Nanobody variants against a Pseudomonas DUF1652 domain-containing protein

The target is a DUF1652 domain-containing protein from Pseudomonas, possibly one domain of it: MMTLGLCSLELRNIIECAFLPAHCTCTLAPDQSLTVQVTDPVTGQVELMVTGISTDRLNSSRAISVLISELRQDLEHNRTTFPHALAG

Starting nanobody, numbered sequentially along the chain: QVQLQESGGGLVQPGGSLRLSCAASGFTIEDYRMSWVRQAPGEGREWVSSITSILGRIYYADSVKGRFTIARDNVKNTLYLLMDSLKSDDTAVYYCARGKFGGDYDSWGQGTQVTVSS

Modelled complex:
């Protein structure tokens, strides 16, 4: 489990910076789960919302990098699959 | 040393079911994206399904959606592919593959033959 304070602040900053120039808000809940929201800075549209991310295995730079890669994959999937389908 | 060993293939009639297993050793399966990839005779490899490491996202090729189920047992360090409603087009060698950072695969099993024939 990630320790309070130091690891959580660094983790959130790393994740938020990984999605620039998009706006990323990374929130740690009292139960130590993570929520990541990415919004388009021009339109304000929410492009990704993932809740309930366990932090138990986020104890290394490799694990954090894997998480970021998986979140980027989700984001790309949302951008290519749902916006086109919804817009018609 | 990293090893992947597939099993559970065989001959089955159309409409039948099989469960493929991929026993992993030398690494923790939960730490990697894991995939099933198949190759029919005379054809290139076709991605079938994946499960991701941290988020546990599951993806399927359109050709197998609704018929196949990927599962991961972290206690047994084993990846599964549950195959239902099998068709002749599913005939192939099925490979288990470990994803590497950046998209490709860095380890493959030997494959297990699935044959769907009347």
């Amino acid at each position: 489990m990630m320790t309070l304070g130091l690891c959580s602040l660094e983790l959130r900053n790393i994740i938020e910076c990984a999605f620039l120039p998009a706006h990323c808000t990374c929130t740690l809940a009292p139960d130590q789960s993570l929520t990541v929201q990415v919004t388009d800075p021009v339109t304000g549209q929410v492009e990704l919302m993932v809740t309930g991310i366990s932090t138990d295995r986020l104890n290394s730079s490799r694990a954090i990098s894997v998480l970021i890669s998986e979140l980027r994959q989700d984001l790309e999937h949302n951008r290519t699959t749902f916006p086109h389908a919804l817009a018609g | 040393q990293v090893q992947l060993q597939e099993s559970g293939g065989g001959l089955v009639q159309p409409g039948g079911s099989l469960r493929l297993s991929c026993a992993a050793s030398g690494f923790t399966i939960e730490d990697y994206r894991m995939s099933w990839v198949r190759q029919a005779p005379g054809e290139g490899r076709e991605w079938v399904s994946s499960i991701t490491s941290i988020l546990g996202r599951i993806y399927y090729a359109d050709s197998v959606k609704g018929r196949f189920t990927i599962a991961r047992d972290n206690v047994k360090n084993t990846l599964y592919l549950l195959m239902d409603s099998l068709k002749s087009d599913d005939t192939a060698v099925y490979y288990c593959a470990r994803g590497k950072f950046g998209g490709d695969y860095d380890s493959w099993g030997q494959g297990t033959q699935v044959t769907v024939s009347s």

All structures and binding outcomes here are predicted, and none is measured.

Step 1. I54R, in the binder's CDR2, ranks far lower than the starting design. The isoleucine lies against target L58, V66, L67 and E70, whereas the arginine variant cannot be placed reliably. A charged group probably suits this largely hydrophobic patch poorly.

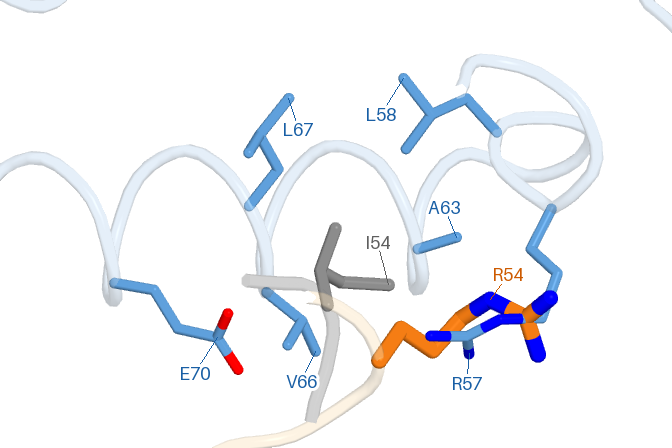
I54R overlaid on the earlier pose, with the old side chain gray, the new one orange and target residues, including L58, V66, L67 and E70, blue. The close-ups each come from a single predicted structure, whose polar contacts are dashed; the text counts only contacts that most of the models share.

Step 2. S53R, one position earlier, is computed to be strongly unfavorable. The serine makes backbone hydrogen bonds with target R57 and E70, and no dependable complex emerges with arginine. The loop may need a close fit here that so long a side chain disrupts.

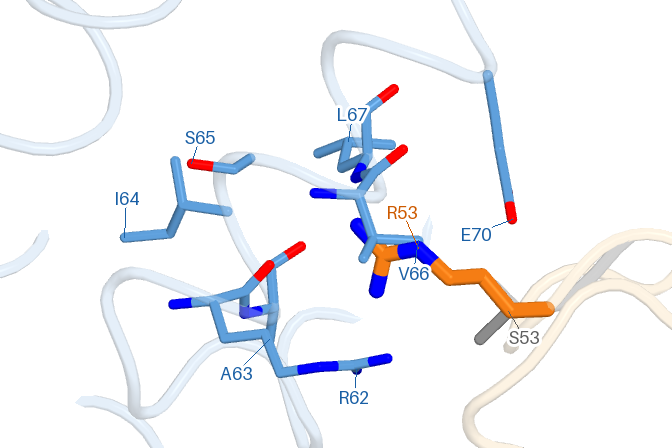
S53R overlaid on the earlier pose, near target R62, S65, V66 and E70.

Step 3. S53G also ranks far below the start. The binding mode becomes uncertain, although glycine can in principle make the same backbone bonds. Smallness alone is thus insufficient, and serine may help hold the loop in shape.

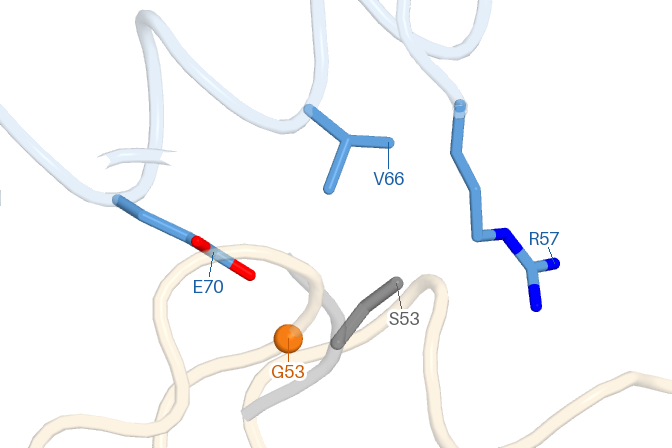
S53G with target R57, V66 and E70.

Step 4. E30W in CDR1 and K100Y in CDR3 are together predicted to strengthen binding, and both enter the incumbent, the best design so far. Binder position 30 still rests against target R57 but trades its salt bridge for a backbone hydrogen bond. Position 100 has no steady contact before or after. Binder D31 also loses its salt bridge to target R57, and binder R72 brings a like charge near that residue. An aromatic ring against arginine might offset these costs, but neither change is tested alone.

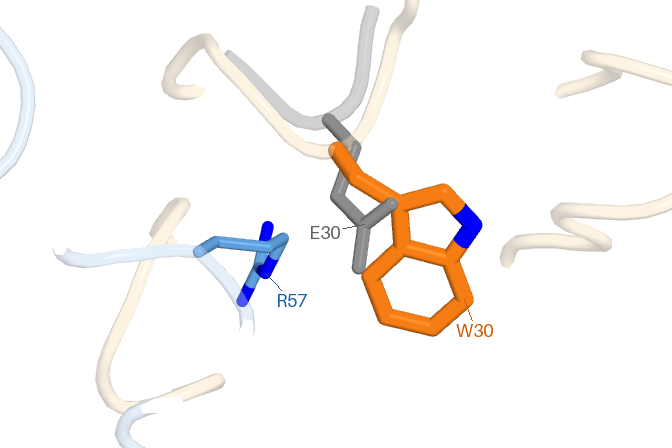
E30W beside target R57.

Step 5. R57N, in the binder's CDR2, ranks lower than the incumbent. A salt bridge with target D74 becomes a hydrogen bond, suggesting that this acidic helix residue prefers a positive partner to a neutral amide.

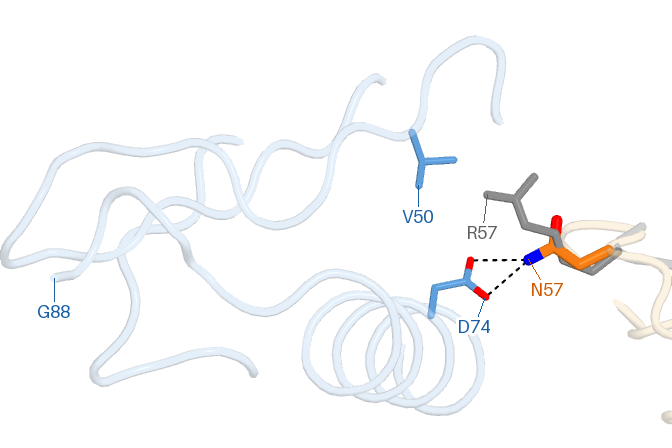
Binder R57N with target V50, D74 and G88.

Step 6. G102A, in CDR3, is computed to be favorable and is carried forward. Neither residue touches the target steadily, but contacts shift elsewhere. Binder R33 gains a hydrogen bond to target Q73, binder T52 gains one to target E70, and binder Y59 settles against Q73. Binder D31 and Y32 let go of target R62, and binder R72 no longer sits close to target R57. Alanine may act indirectly by stiffening the loop.

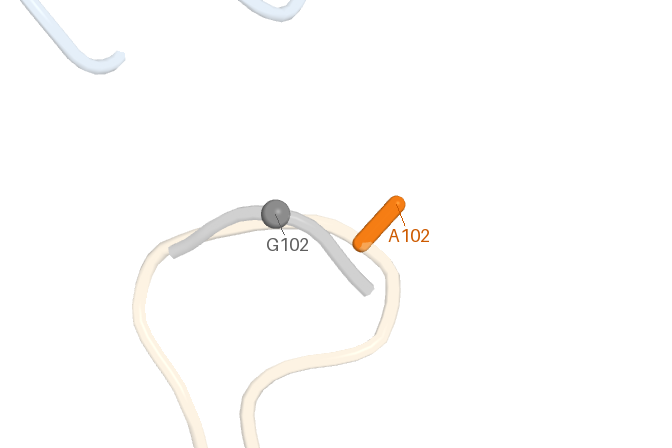
G102A, with no target residue close enough to be drawn.

Step 7. Pairing L55H with Y59T in CDR2 is predicted to weaken binding greatly. In the incumbent, L55 nestles among target I53, L67, E70 and L71, and Y59 leans on target Q73. The variant has no trustworthy placement. A polar ring in a hydrophobic site or the loss of the tyrosine's surface could be responsible.

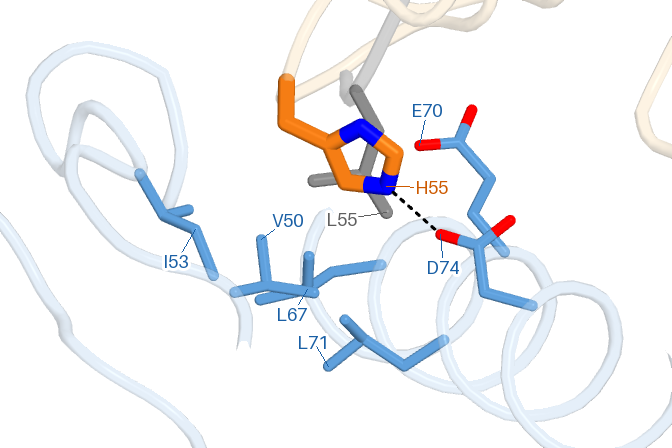
L55H among target I53, L67, E70 and L71.

Step 8. R33Y in CDR1 with S53A in CDR2 ranks far lower. The incumbent has hydrogen bonds from binder R33 to target Q73 and from the binder's S53 hydroxyl to target R57. Both original groups are removed and the modelled complex becomes unreliable, so their shares of the loss cannot be separated.

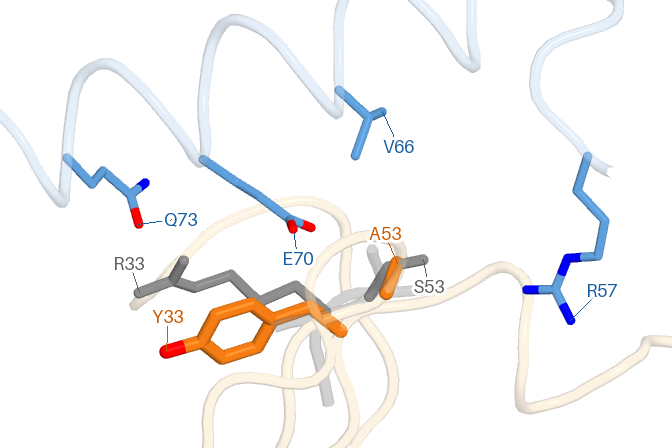
S53A and R33Y with target R57, V66, E70 and Q73.

Step 9. R33K alone is computed to be unfavorable. Lysine keeps the charge but loses the hydrogen bond to target Q73 and finds no lasting partner. Binder T52 also loses its bond to target E70. Binder Y100, which by now engages target R62, releases it, while binder D31 and Y32 return to it. Arginine's reach and branched hydrogen-bonding head appear to supply something that charge alone does not.

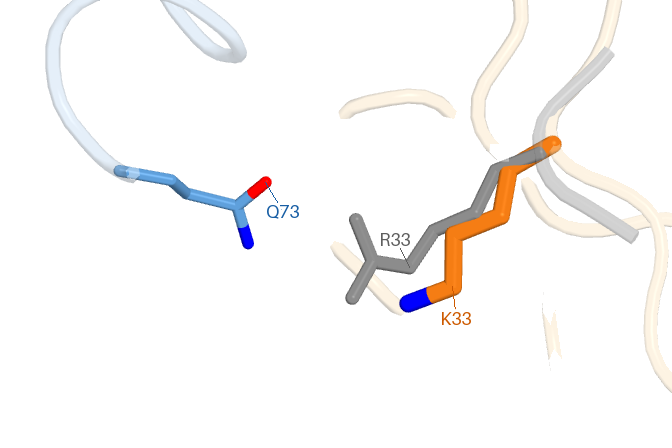
R33K beside target Q73.

Step 10. With Y59W in CDR2, the design ranks higher and becomes the incumbent. Tyrosine lies against only target Q73, while tryptophan spreads across Q73, D74 and H77 and adds a hydrogen bond to Q73. The broad indole, with its NH donor, seems well matched to this polar stretch of helix.

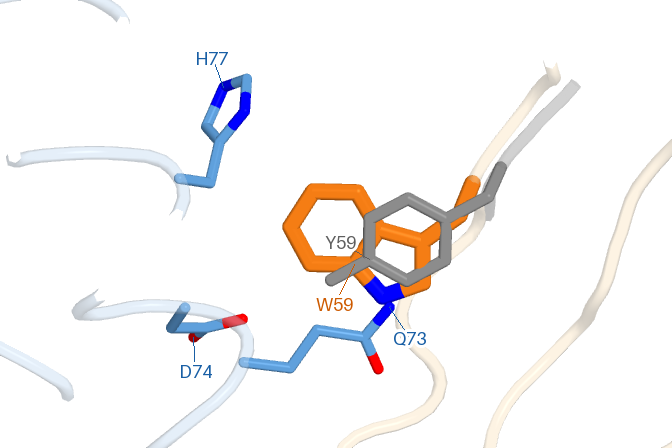
Y59W with target Q73, D74 and H77.

Step 11. W30D, in CDR1, ranks about level with the incumbent, which keeps W30. Aspartate retains the backbone hydrogen bond to target R57 but gives up the packing. Either the ring contributes little or a negative charge near arginine compensates, which cautions against crediting tryptophan for step 4.

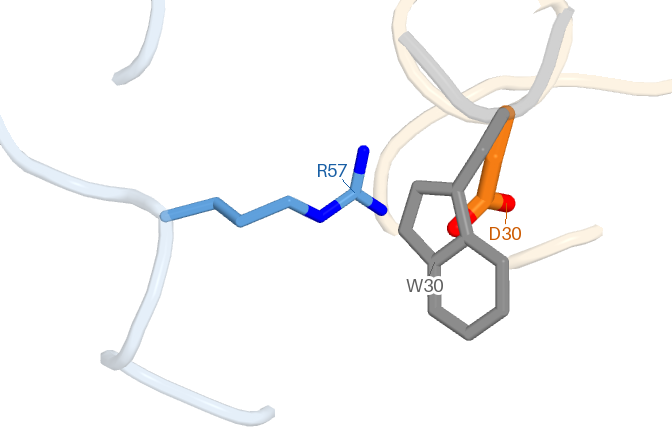
W30D beside target R57.

Step 12. A large weakening of binding is predicted for T52Y in CDR2. Threonine both touches and hydrogen-bonds to target E70, and the tyrosine variant finds no convincing position. Its hydroxyl sits at the end of a bulky ring, probably too far out to serve the same role.

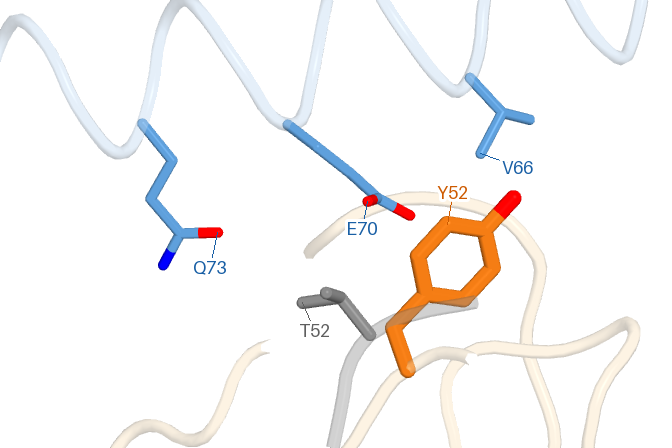
T52Y overlaid on the earlier pose, near target V66, E70 and Q73.

Step 13. S53T combined with I54R is computed to be highly unfavorable. Binder R54 lies along target L58, V66, L67 and E70 and bonds to the backbone of target S54 and D56. However, binder T53 keeps only the backbone bond to E70, and both it and binder W30 lose hold of target R57. The new bonds apparently do not repay that loss or the cost of a charge beside hydrophobic residues. Since I54R fares badly alone in step 1, the effect of S53T remains unclear.

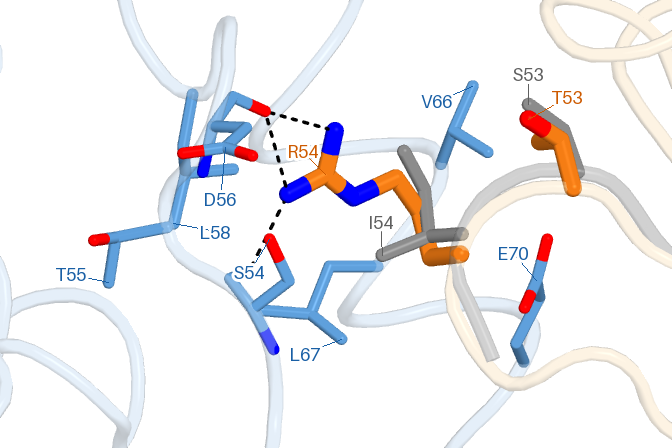
I54R and S53T with target S54, D56, L58, V66, L67 and E70.

Step 14. T52V ranks far below the incumbent. Valine is nearly threonine's shape but lacks the hydroxyl that bonds to target E70, and no reliable arrangement results. Together with step 12, this suggests a need for a hydroxyl on a short side chain.

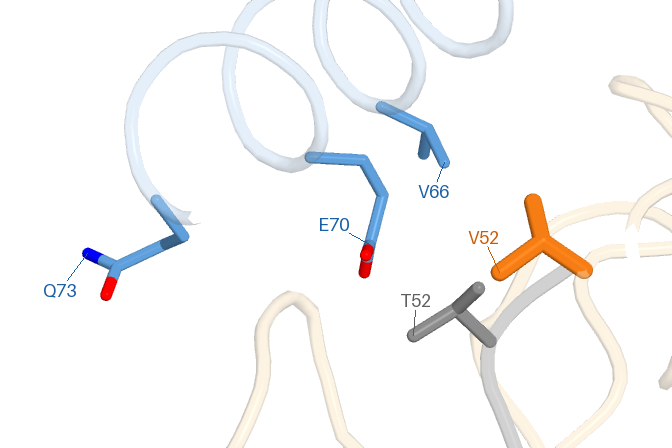
T52V with target V66, E70 and Q73.

Step 15. Y100W, in CDR3, leaves predicted binding essentially unchanged, so Y100 stays. Both rings cover target R62 and V66, but only tyrosine hydrogen-bonds to R62. That bond looks dispensable when a larger ring maintains the contact.

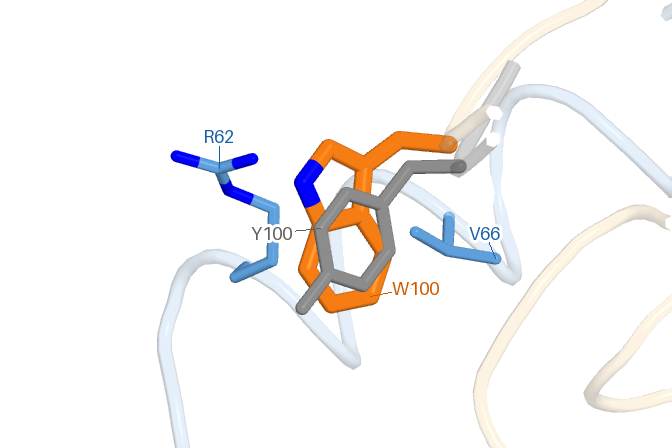
Y100W with target R62 and V66.

Step 16. L55Y and W59V together rank much lower. The incumbent's leucine fits against target I53, L67, E70 and L71, and its tryptophan spans target Q73, D74 and H77. The variant's placement is too uncertain to read contacts from. Tyrosine may crowd the first site, valine may be too small for the second, or both.

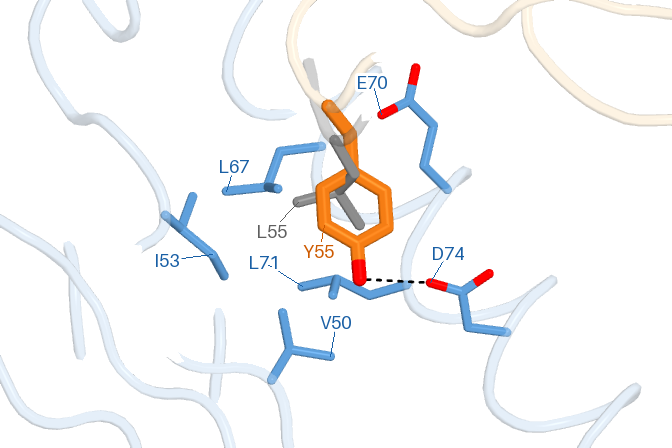
L55Y among target I53, L67, E70 and L71.

Step 17. L55D on its own is predicted to weaken binding sharply. The leucine's contacts give way to a complex with no settled geometry. Aspartate would put a negative charge among target I53, L67 and L71 and next to target E70, likely incurring both a desolvation cost and repulsion.

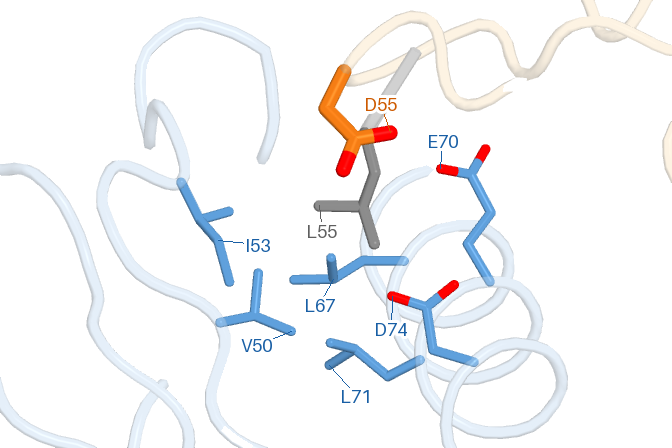
L55D overlaid on the earlier pose, near target I53, L67, E70 and L71.

The best design overall is the incumbent from step 10, carrying E30W, Y59W, K100Y and G102A. It ranks far higher than the start, and its interface is predicted with confidence.

Final sequence: QVQLQESGGGLVQPGGSLRLSCAASGFTIWDYRMSWVRQAPGEGREWVSSITSILGRIWYADSVKGRFTIARDNVKNTLYLLMDSLKSDDTAVYYCARGYFAGDYDSWGQGTQVTVSS

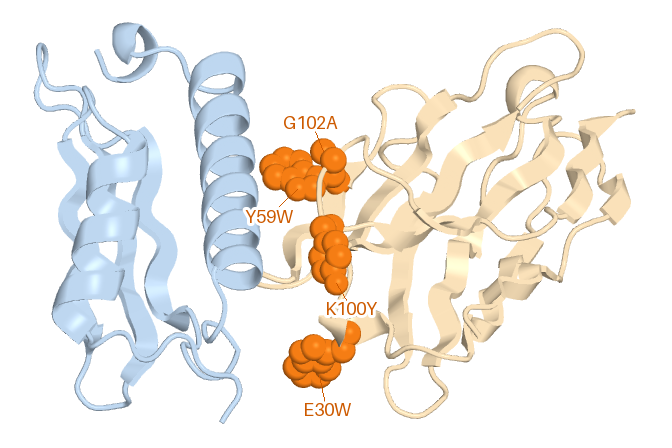
The whole final complex, with the target pale blue, the binder pale orange and the side chains that differ from the start as orange spheres.

The predictions favor a binder whose CDR2 fits closely around target E70. Binder T52 and S53 supply small hydroxyl side chains for target E70 and R57, respectively. Binder I54 and L55 supply aliphatic ones for the patch formed by target I53, V66, L67 and L71. Farther along the helix, target Q73, D74 and H77 are best served by arginines at binder positions 33 and 57 and tryptophan at 59.

There is more latitude at binder position 30, where tryptophan and aspartate rank alike, and at 100, where tyrosine and tryptophan do. Alanine is preferred to glycine at 102 despite having no steady contact. The predictions argue against charge at binder positions 54 and 55, against adding bulk or removing the hydroxyl at 52 and 53, and against shortening the arginines at 33 and 57.